# Changing a minibinder against a gamma-glutamylcyclotransferase AIG2-like domain

A helical tyrosine, flanked by an aspartate and a glutamate, is the most distinctive residue of this site. It belongs to a gamma-glutamylcyclotransferase AIG2-like domain-containing protein from Acidobacteriota, here the target of a 90-residue minibinder. Every structure, and every verdict on whether binding rises, falls or holds, is computed rather than measured.

Target: MSSSKRATKGRKRYLFSYGTLLPRHAPPDIAPTVRRFRRVGRGFVRGKLYDLGEYPGAILSRGGPMVVGQVFELPDDPGVLTRLDDYEGFDPSRPQGSLFVRKRCLVRLHNGHKLACWIYTYNRPLGGARPLTGGNYPLTRNHKAR

Starting binder: MNIKEMKLTAKLGSAGDIEKQKKRLEKLRESYEEGALRKQVTALILKFENMVEDLKKKDPNPNARYQYIVTRDDNGKFTIKPRKLKEGEQ

Predicted complex (target, then binder):
């Protein structure tokens, strides 16, 4: 059966993460899933990044500034996207009512190559949220440690 | 608060009931220091609001009482499911 051959490398699934979905920073409920990610490299997408207090949120735009993040290859586990969707508050049956919406994006890698990735984009009113003009969300233990 | 189950009961057509239950979820969110847990409860509050709006479209009885059962599993994941209460049920 030709469909039983291993999938080609071009069929791998990728995630662009600009927030807390990182192997060393992911919270306990998603950390086991995130630890299985394989890092591809640093990347950039056109969009606006906002500080939502507890977490960042990006909104894609063609002419926008850059959002900086990391690209990961997702494990070949059919449940990974479901678990990530749950964590991000994305309901595929009700996208307009979701906290984040999972979209496809073309990420420019640091080496200049482009890669099609999944991204979680913020889907609620911004309510005066501060833009992060550098395109980075600071994830540092120092301002959290006492 | 370290909950495994939380039951939110409200009359479908009572904005006051709904707001009281929403405030209980807001208190749960405030009880967490970790931003990722607070994010999960924010998503949970949104799910609760969406469920109420969906039920208002499907159930014409504003006096119908629903129980919204919030659970947290061993991995810390929150879920919420509605159940219509029978007449006389607590």
């Amino acid at each position: 059966m030709s469909s039983s051959k291993r999938a080609t490398k071009g069929r791998k699934r990728y995630l662009f993460s600009y927030g807390t979905l990182l192997p060393r920073h992911a919270p306990p409920d998603i950390a086991p899933t995130v630890r299985r990610f394989r890092r591809v490299g640093r990347g950039f997408v056109r969009g606006k990044l906002y500080d939502l207090g507890e977490y960042p949120g990006a909104i894609l735009s063609r002419g926008g500034p850059m959002v900086v993040g990391q690209v990961f290859e997702l494990p070949d586990d059919p449940g990974v996207l479901t678990r990530l969707d749950d964590y991000e508050g994305f309901d595929p049956s009700r996208p307009q009512g979701s906290l984040f919406v999972r979209k496809r994006c073309l990420v420019r890698l640091h080496n200049g190559h482009k890669l099609a990735c999944w991204i979680y984009t913020y889907n609620r009113p911004l309510g005066g949220a501060r833009p992060l003009t550098g395109g980075n969300y600071p994830l540092t233990r120092n301002h959290k440690a006492r | 608060m370290n909950i495994k189950e939380m039951k939110l009961t409200a009359k479908l057509g009572s904005a006051g009931d709904i707001e009281k239950q929403k405030k209980r979820l807001e208190k749960l969110r405030e009880s967490y220091e970790e931003g990722a847990l607070r994010k999960q409860v924010t998503a949970l509050i949104l799910k609760f609001e969406n469920m109420v709006e969906d039920l208002k479209k499907k159930d014409p009885n504003p006096n119908a009482r629903y129980q919204y059962i919030v659970t947290r599993d061993d991995n810390g994941k929150f879920t919420i499911k509605p159940r219509k209460l029978k007449e006389g049920e607590q």

All changes are on the binder, which meets the target mainly through its second helix. The starting design is the first lead.

## Glutamate 34 to glutamine, lysine 77 to glutamine

Glu34, in a loop, brushes target Pro27 and Pro28, while Lys77, on a strand, forms a salt bridge with target Asp86. Benchmarked against the current lead, this candidate ranks about equally for predicted binding and is not kept. Gln77 rests against target Asp86 and Tyr87, and binder Arg72 pairs with target Asp29. The lost bridge may be dispensable, or offset by the new one.

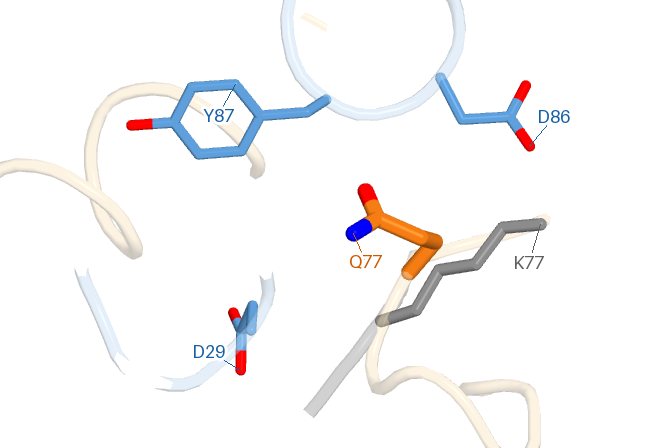
Lysine 77 to glutamine near target Asp29, Asp86 and Tyr87, with the old side chain gray, the new one orange and the target blue. In every panel, a dashed line is a polar contact in that particular model; the text goes by what most predictions agree on, which may be fewer bonds.

## Lysine 39 to tryptophan, lysine 77 to arginine

Lys39 lies against target Tyr55, Leu99 and Phe100 and pairs with Glu88; Lys77 pairs with target Asp86. Together, the changes are a large predicted setback and are dropped. No reliable pose emerges, but a bulky, neutral ring plausibly suits this spot less than a slender, charged chain.

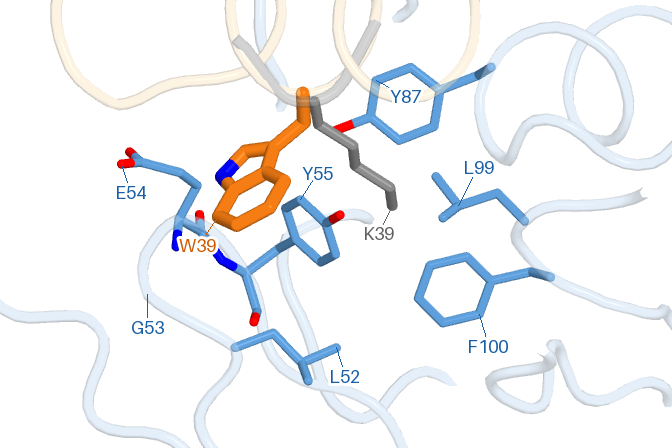
Lysine 39 to tryptophan, overlaid on the earlier pose near target Tyr55, Tyr87, Leu99 and Phe100.

## Arginine 38 to alanine, lysine 39 to arginine

Arg38 and Lys39 form salt bridges with target Glu54 and Glu88, respectively. Against the current lead, the candidate is predicted to be weaker, so the lead stands. Ala38 still touches Glu54 but has no charge to offer. Arg39 keeps its bridge and hydrogen bonds to the target's Tyr87 backbone, yet leaves Leu99 and Phe100. Either loss could be responsible.

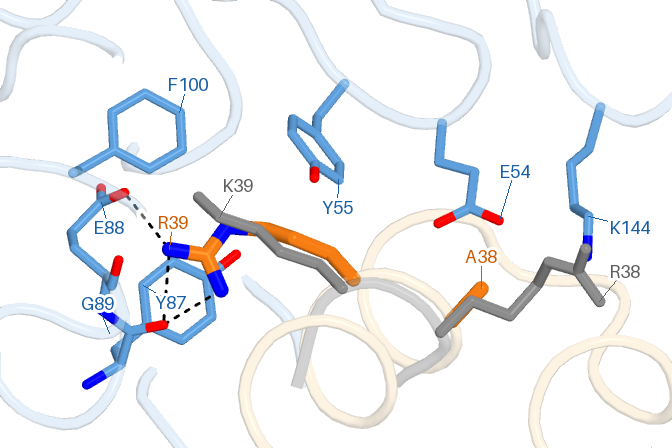
Arginine 38 to alanine and lysine 39 to arginine, near target Glu54, Tyr55, Tyr87 and Glu88.

## Asparagine 50 to tyrosine, aspartate 54 to tyrosine

Asn50 touches target Arg94 and hydrogen bonds to the Gly97 backbone, while binder Asp54 pairs with Arg94. The modelled effect is a probable impairment, and the candidate is set aside. Its pose is uncertain, though two large rings seem poor substitutes for short polar groups beside an arginine.

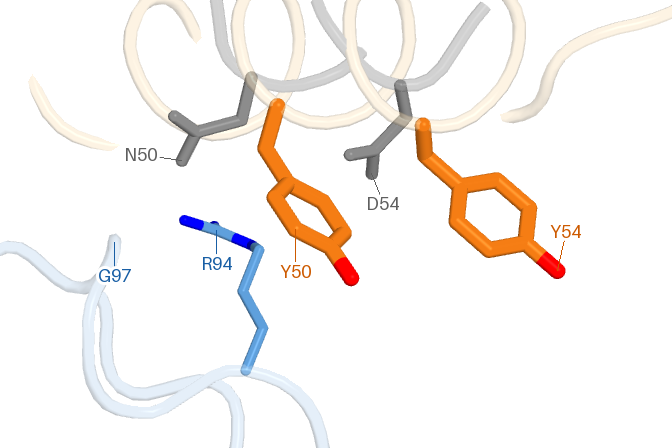
Asparagine 50 and aspartate 54, each changed to tyrosine, near target Arg94 and Gly97.

## Alanine 36 to asparagine, methionine 51 to glutamine

Ala36 sits against target Pro27; Met51 has no steady contact. With both changes, predicted affinity improves, and this becomes the current lead. Asn36 keeps the proline contact and adds a hydrogen bond to target Asp29, while Gln51 makes no lasting contact. An amide donating to a carboxylate is the likelier explanation, though the changes are not separated.

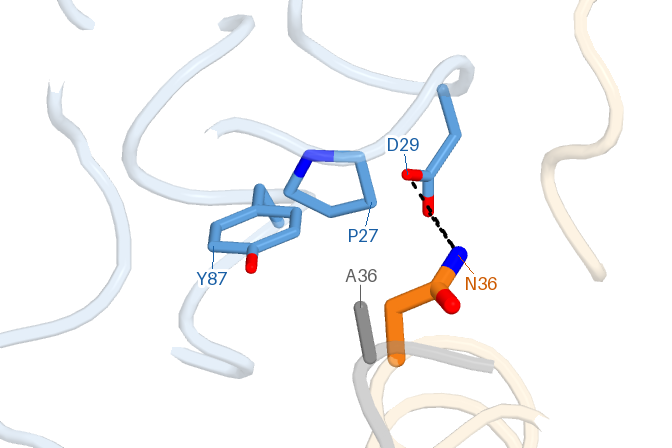
Alanine 36 to asparagine, near target Pro27, Asp29 and Tyr87.

## Serine 14 to lysine, alanine 43 to lysine

Ser14 has no steady contact, and Ala43 only grazes target Gly89 and Leu99. This candidate ranks higher for predicted binding and takes over as lead. Lys43 lies against target Gly89 and hydrogen bonds to the backbone of Asp86 and Tyr87, whereas Lys14 finds no stable partner. Backbone carbonyls near a helix end welcome a positive amine. That may outweigh two losses: binder Lys39 leaves target Phe100, and binder Gln40 loses its hydrogen bond to target Asp29.

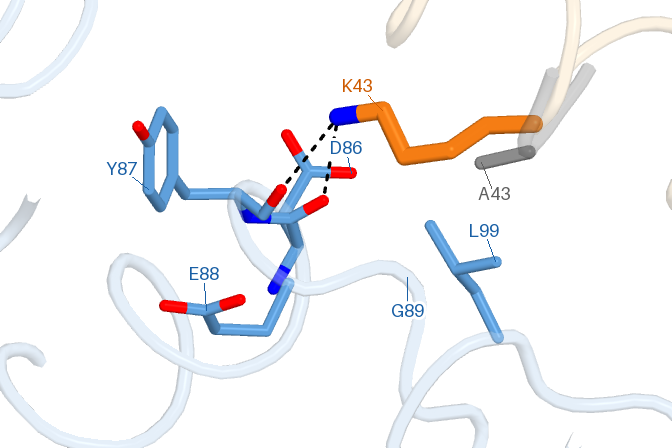
Alanine 43 to lysine, near target Asp86, Tyr87, Glu88, Gly89 and Leu99.

## Lysine 39 to tyrosine, asparagine 50 to aspartate

Lys39 touches target Tyr55 and Leu99 and pairs with Glu88; Asn50 hydrogen bonds to target Arg94 and the Gly97 backbone. The pair is a major setback for predicted binding and is discarded. Tyr39 keeps the packing and bonds to the target's Tyr87 backbone, but forfeits the salt bridge. Asp50 gains a bridge to Arg94 but, lacking a donor, loses Gly97. Binder Leu46 also leaves target Arg124. The new contacts apparently cannot repay these losses.

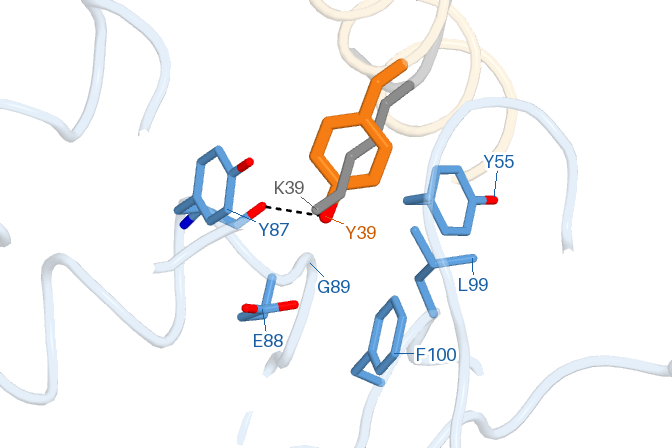
Lysine 39 to tyrosine, near target Tyr55, Tyr87, Glu88 and Leu99.

## Glycine 35 to proline, glutamine 40 to lysine

Gly35 and Gln40 make only glancing contact with target Glu54 and Asp29, respectively. Relative to the current lead, computed binding is stronger, and both changes carry forward. Pro35 settles against Glu54, Lys40 still only skims Asp29, and binder Lys39 gains a hydrogen bond to the target's Tyr87 backbone. Proline may steady the start of the helix, and extra positive charge may suit the acidic surroundings.

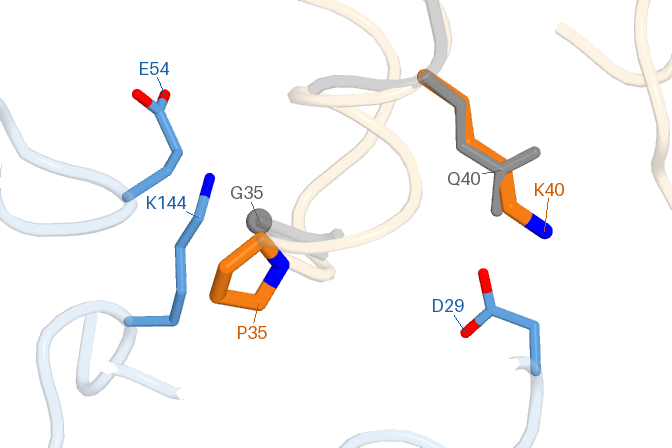
Glycine 35 to proline and glutamine 40 to lysine, near target Asp29, Glu54 and Lys144.

## Asparagine 36 to isoleucine, lysine 39 to arginine

Asn36 hydrogen bonds to target Asp29, while Lys39 engages target Tyr55, Tyr87, Glu88 and Leu99. The prediction is a probable and severe impairment, so neither change stays. Ile36 touches Asp29 but cannot hydrogen bond to it. Arg39 keeps the Glu88 bridge while losing Leu99 and the Tyr87 backbone bond, suggesting that charge alone is insufficient. Binder Lys57 also comes close to the like-charged target Arg94.

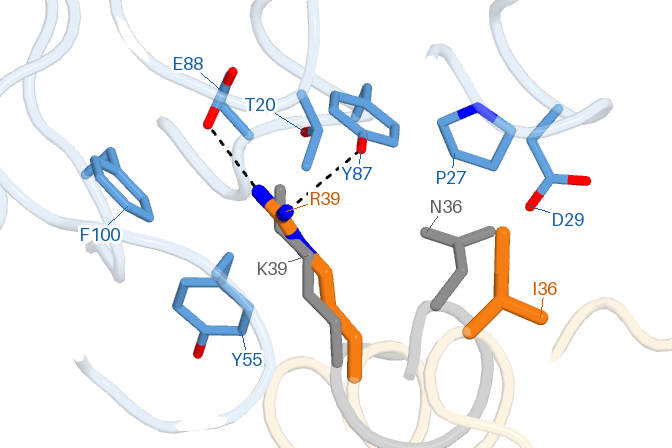
Asparagine 36 to isoleucine and lysine 39 to arginine, near target Pro27, Asp29, Tyr55, Tyr87 and Glu88.

## Leucine 46 to tryptophan, glutamate 49 to aspartate

Leu46 nestles against target Leu99 and Arg124, and Glu49 brushes Arg124. Expected affinity is badly compromised, and the lead is unchanged. Without a dependable pose the cause is unclear, although tryptophan may be too large for the space.

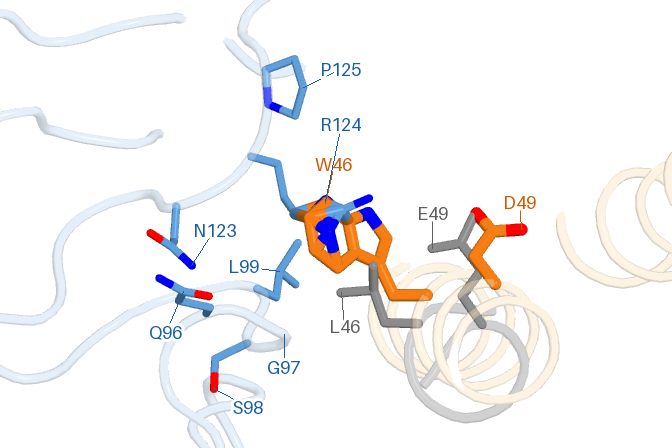
Leucine 46 to tryptophan and glutamate 49 to aspartate, near target Ser98, Leu99 and Arg124.

## Glutamate 34 to serine, aspartate 74 to glutamate

Both are loop residues: Glu34 grazes target Lys144, and Asp74 has no steady contact. The candidate ranks about level with the current lead for predicted binding and is not adopted. Neither replacement holds a target contact, consistent with peripheral positions.

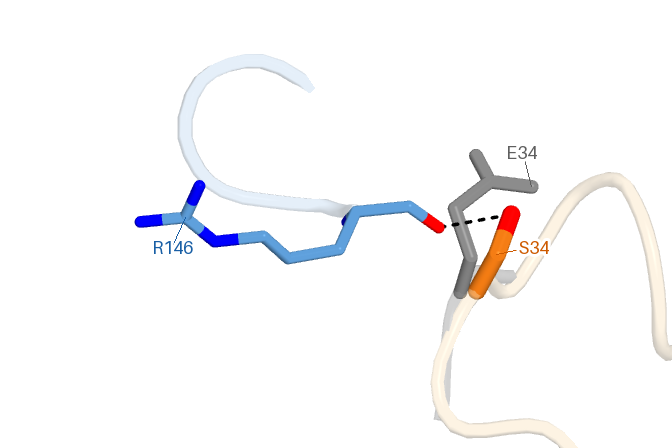
Glutamate 34 to serine, near target Arg146.

## Alanine 10 to valine, isoleucine 45 to glutamine

Neither Ala10, on the first strand, nor Ile45, on the second helix, steadily touches the target. The changes are roughly neutral for predicted binding and are left behind. The replacements also make no lasting contact. Elsewhere, binder Arg29 pairs with target Glu54 and binder Lys39 loses its backbone bond, shifts that may cancel.

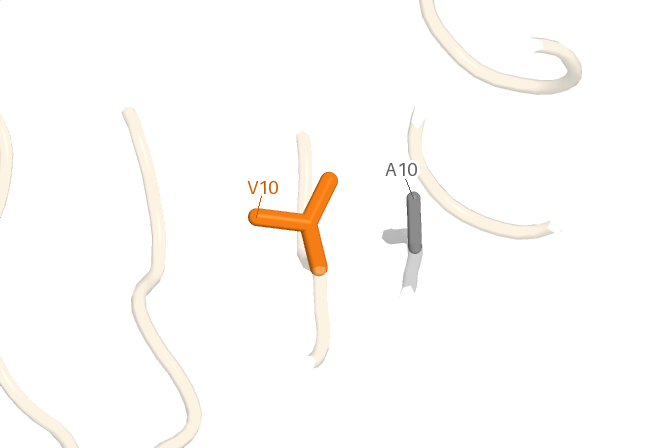
Alanine 10 to valine, with no target residue close enough to draw.

## Lysine 43 to arginine, glutamate 53 to glutamine

Lys43 bonds to the target backbone at Asp86 and Tyr87; Glu53 skims target Arg94. Compared with the current lead, modelled binding is far weaker, and the candidate is dropped. Arg43 retains both bonds and Gln53 still skims Arg94, though binder Lys39 loses its bond to Tyr87. The broader arginine may disturb that neighbor, but the contacts do not explain so large a drop.

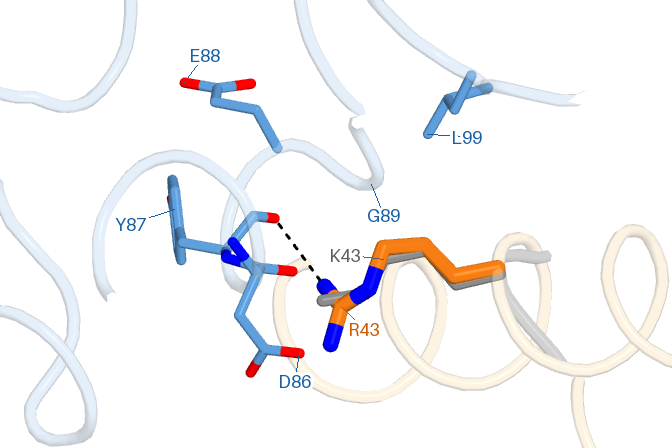
Lysine 43 to arginine, near target Asp86, Tyr87, Glu88 and Gly89.

## Lysine 43 to alanine, aspartate 54 to proline

Lys43 supplies two hydrogen bonds to the target backbone, and binder Asp54 pairs with target Arg94. The computed result is a probable heavy impairment, so the lead stays. Ala43 cannot make those bonds, Pro54 loses the salt bridge, and binder Lys39 again lets go of target Tyr87. Proline within a helix may also distort it, so the blame cannot be apportioned.

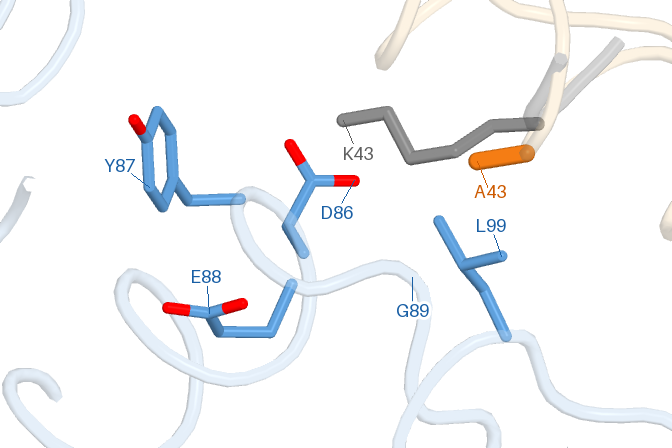
Lysine 43 to alanine, near target Asp86, Tyr87, Gly89 and Leu99.

## Glutamate 33 to aspartate, lysine 39 to glutamate

Glu33, in a loop, has no steady contact, while Lys39 pairs with target Glu88 and bonds to the Tyr87 backbone. Predicted affinity falls sharply, and the changes are not kept. No trustworthy pose results, but placing a carboxylate beside Glu88 would be expected to turn attraction into repulsion.

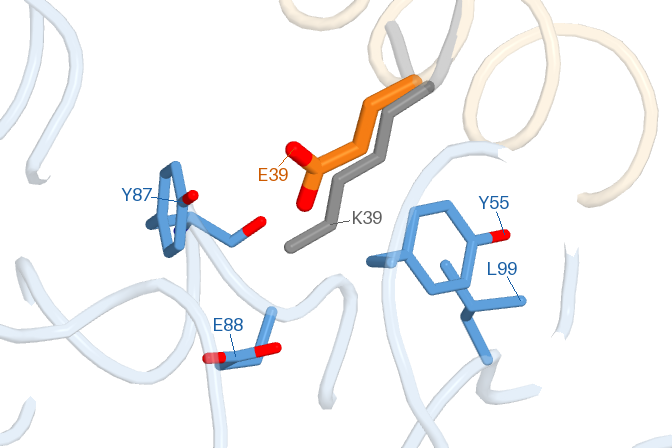
Lysine 39 to glutamate, overlaid on the earlier pose near target Tyr55, Tyr87, Glu88 and Leu99.

## Lysine 43 to tyrosine, asparagine 50 to aspartate

Lys43 bonds to the target backbone at Asp86 and Tyr87, and Asn50 does so at Gly97. This candidate ranks far below the current lead for predicted binding and is set aside. The pose is unresolved, but removing both the amine and the amide plausibly weakens two backbone attachments at once.

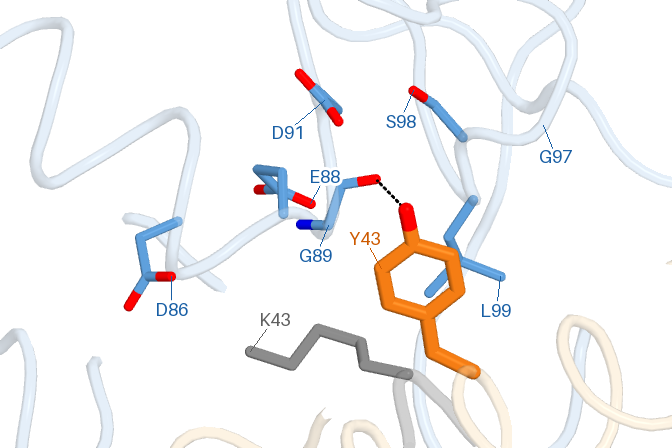
Lysine 43 to tyrosine, near target Asp86, Glu88, Gly89 and Leu99.

## What this target wants from a binder

The best design combines serine 14 to lysine, glycine 35 to proline, alanine 36 to asparagine, glutamine 40 to lysine, alanine 43 to lysine and methionine 51 to glutamine. Its predicted binding is far better than the starting design's, and its interface is modelled with confidence.

Final binder: MNIKEMKLTAKLGKAGDIEKQKKRLEKLRESYEEPNLRKKVTKLILKFENQVEDLKKKDPNPNARYQYIVTRDDNGKFTIKPRKLKEGEQ

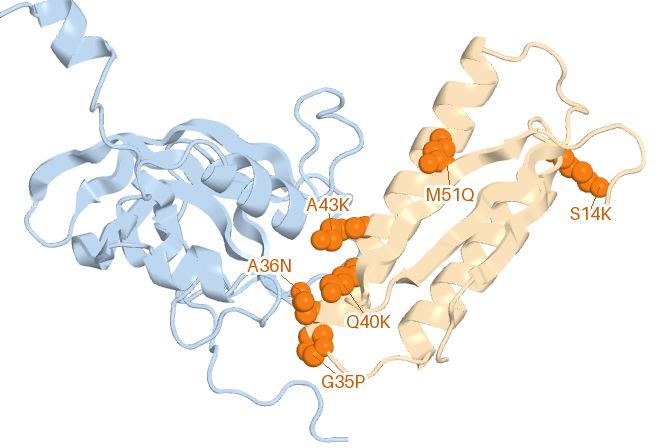
The final complex, with the target pale blue, the binder pale orange and side chains that differ from the start as orange spheres.

Every candidate carries two changes, so preferences at single positions are inferences. The predictions favor lysines at binder positions 39 and 43. The first combines packing on target Tyr55 and Leu99 with a salt bridge to Glu88 and a bond to the Tyr87 backbone; the second bonds to the backbone of Asp86 and Tyr87.

At the start of the helix, they favor a proline at 35 and an arginine at 38 against target Glu54, and an asparagine at 36 donating to target Asp29. Farther along, they favor a leucine at 46 against target Leu99 and Arg124, an asparagine at 50 for target Arg94 and Gly97, and an aspartate at 54 for Arg94.

The predictions disfavor candidates with aromatic rings at binder positions 39, 43, 46, 50 or 54, an acid at 39 or 50, or a proline at 54. Even arginine appears a poor stand-in for either central lysine.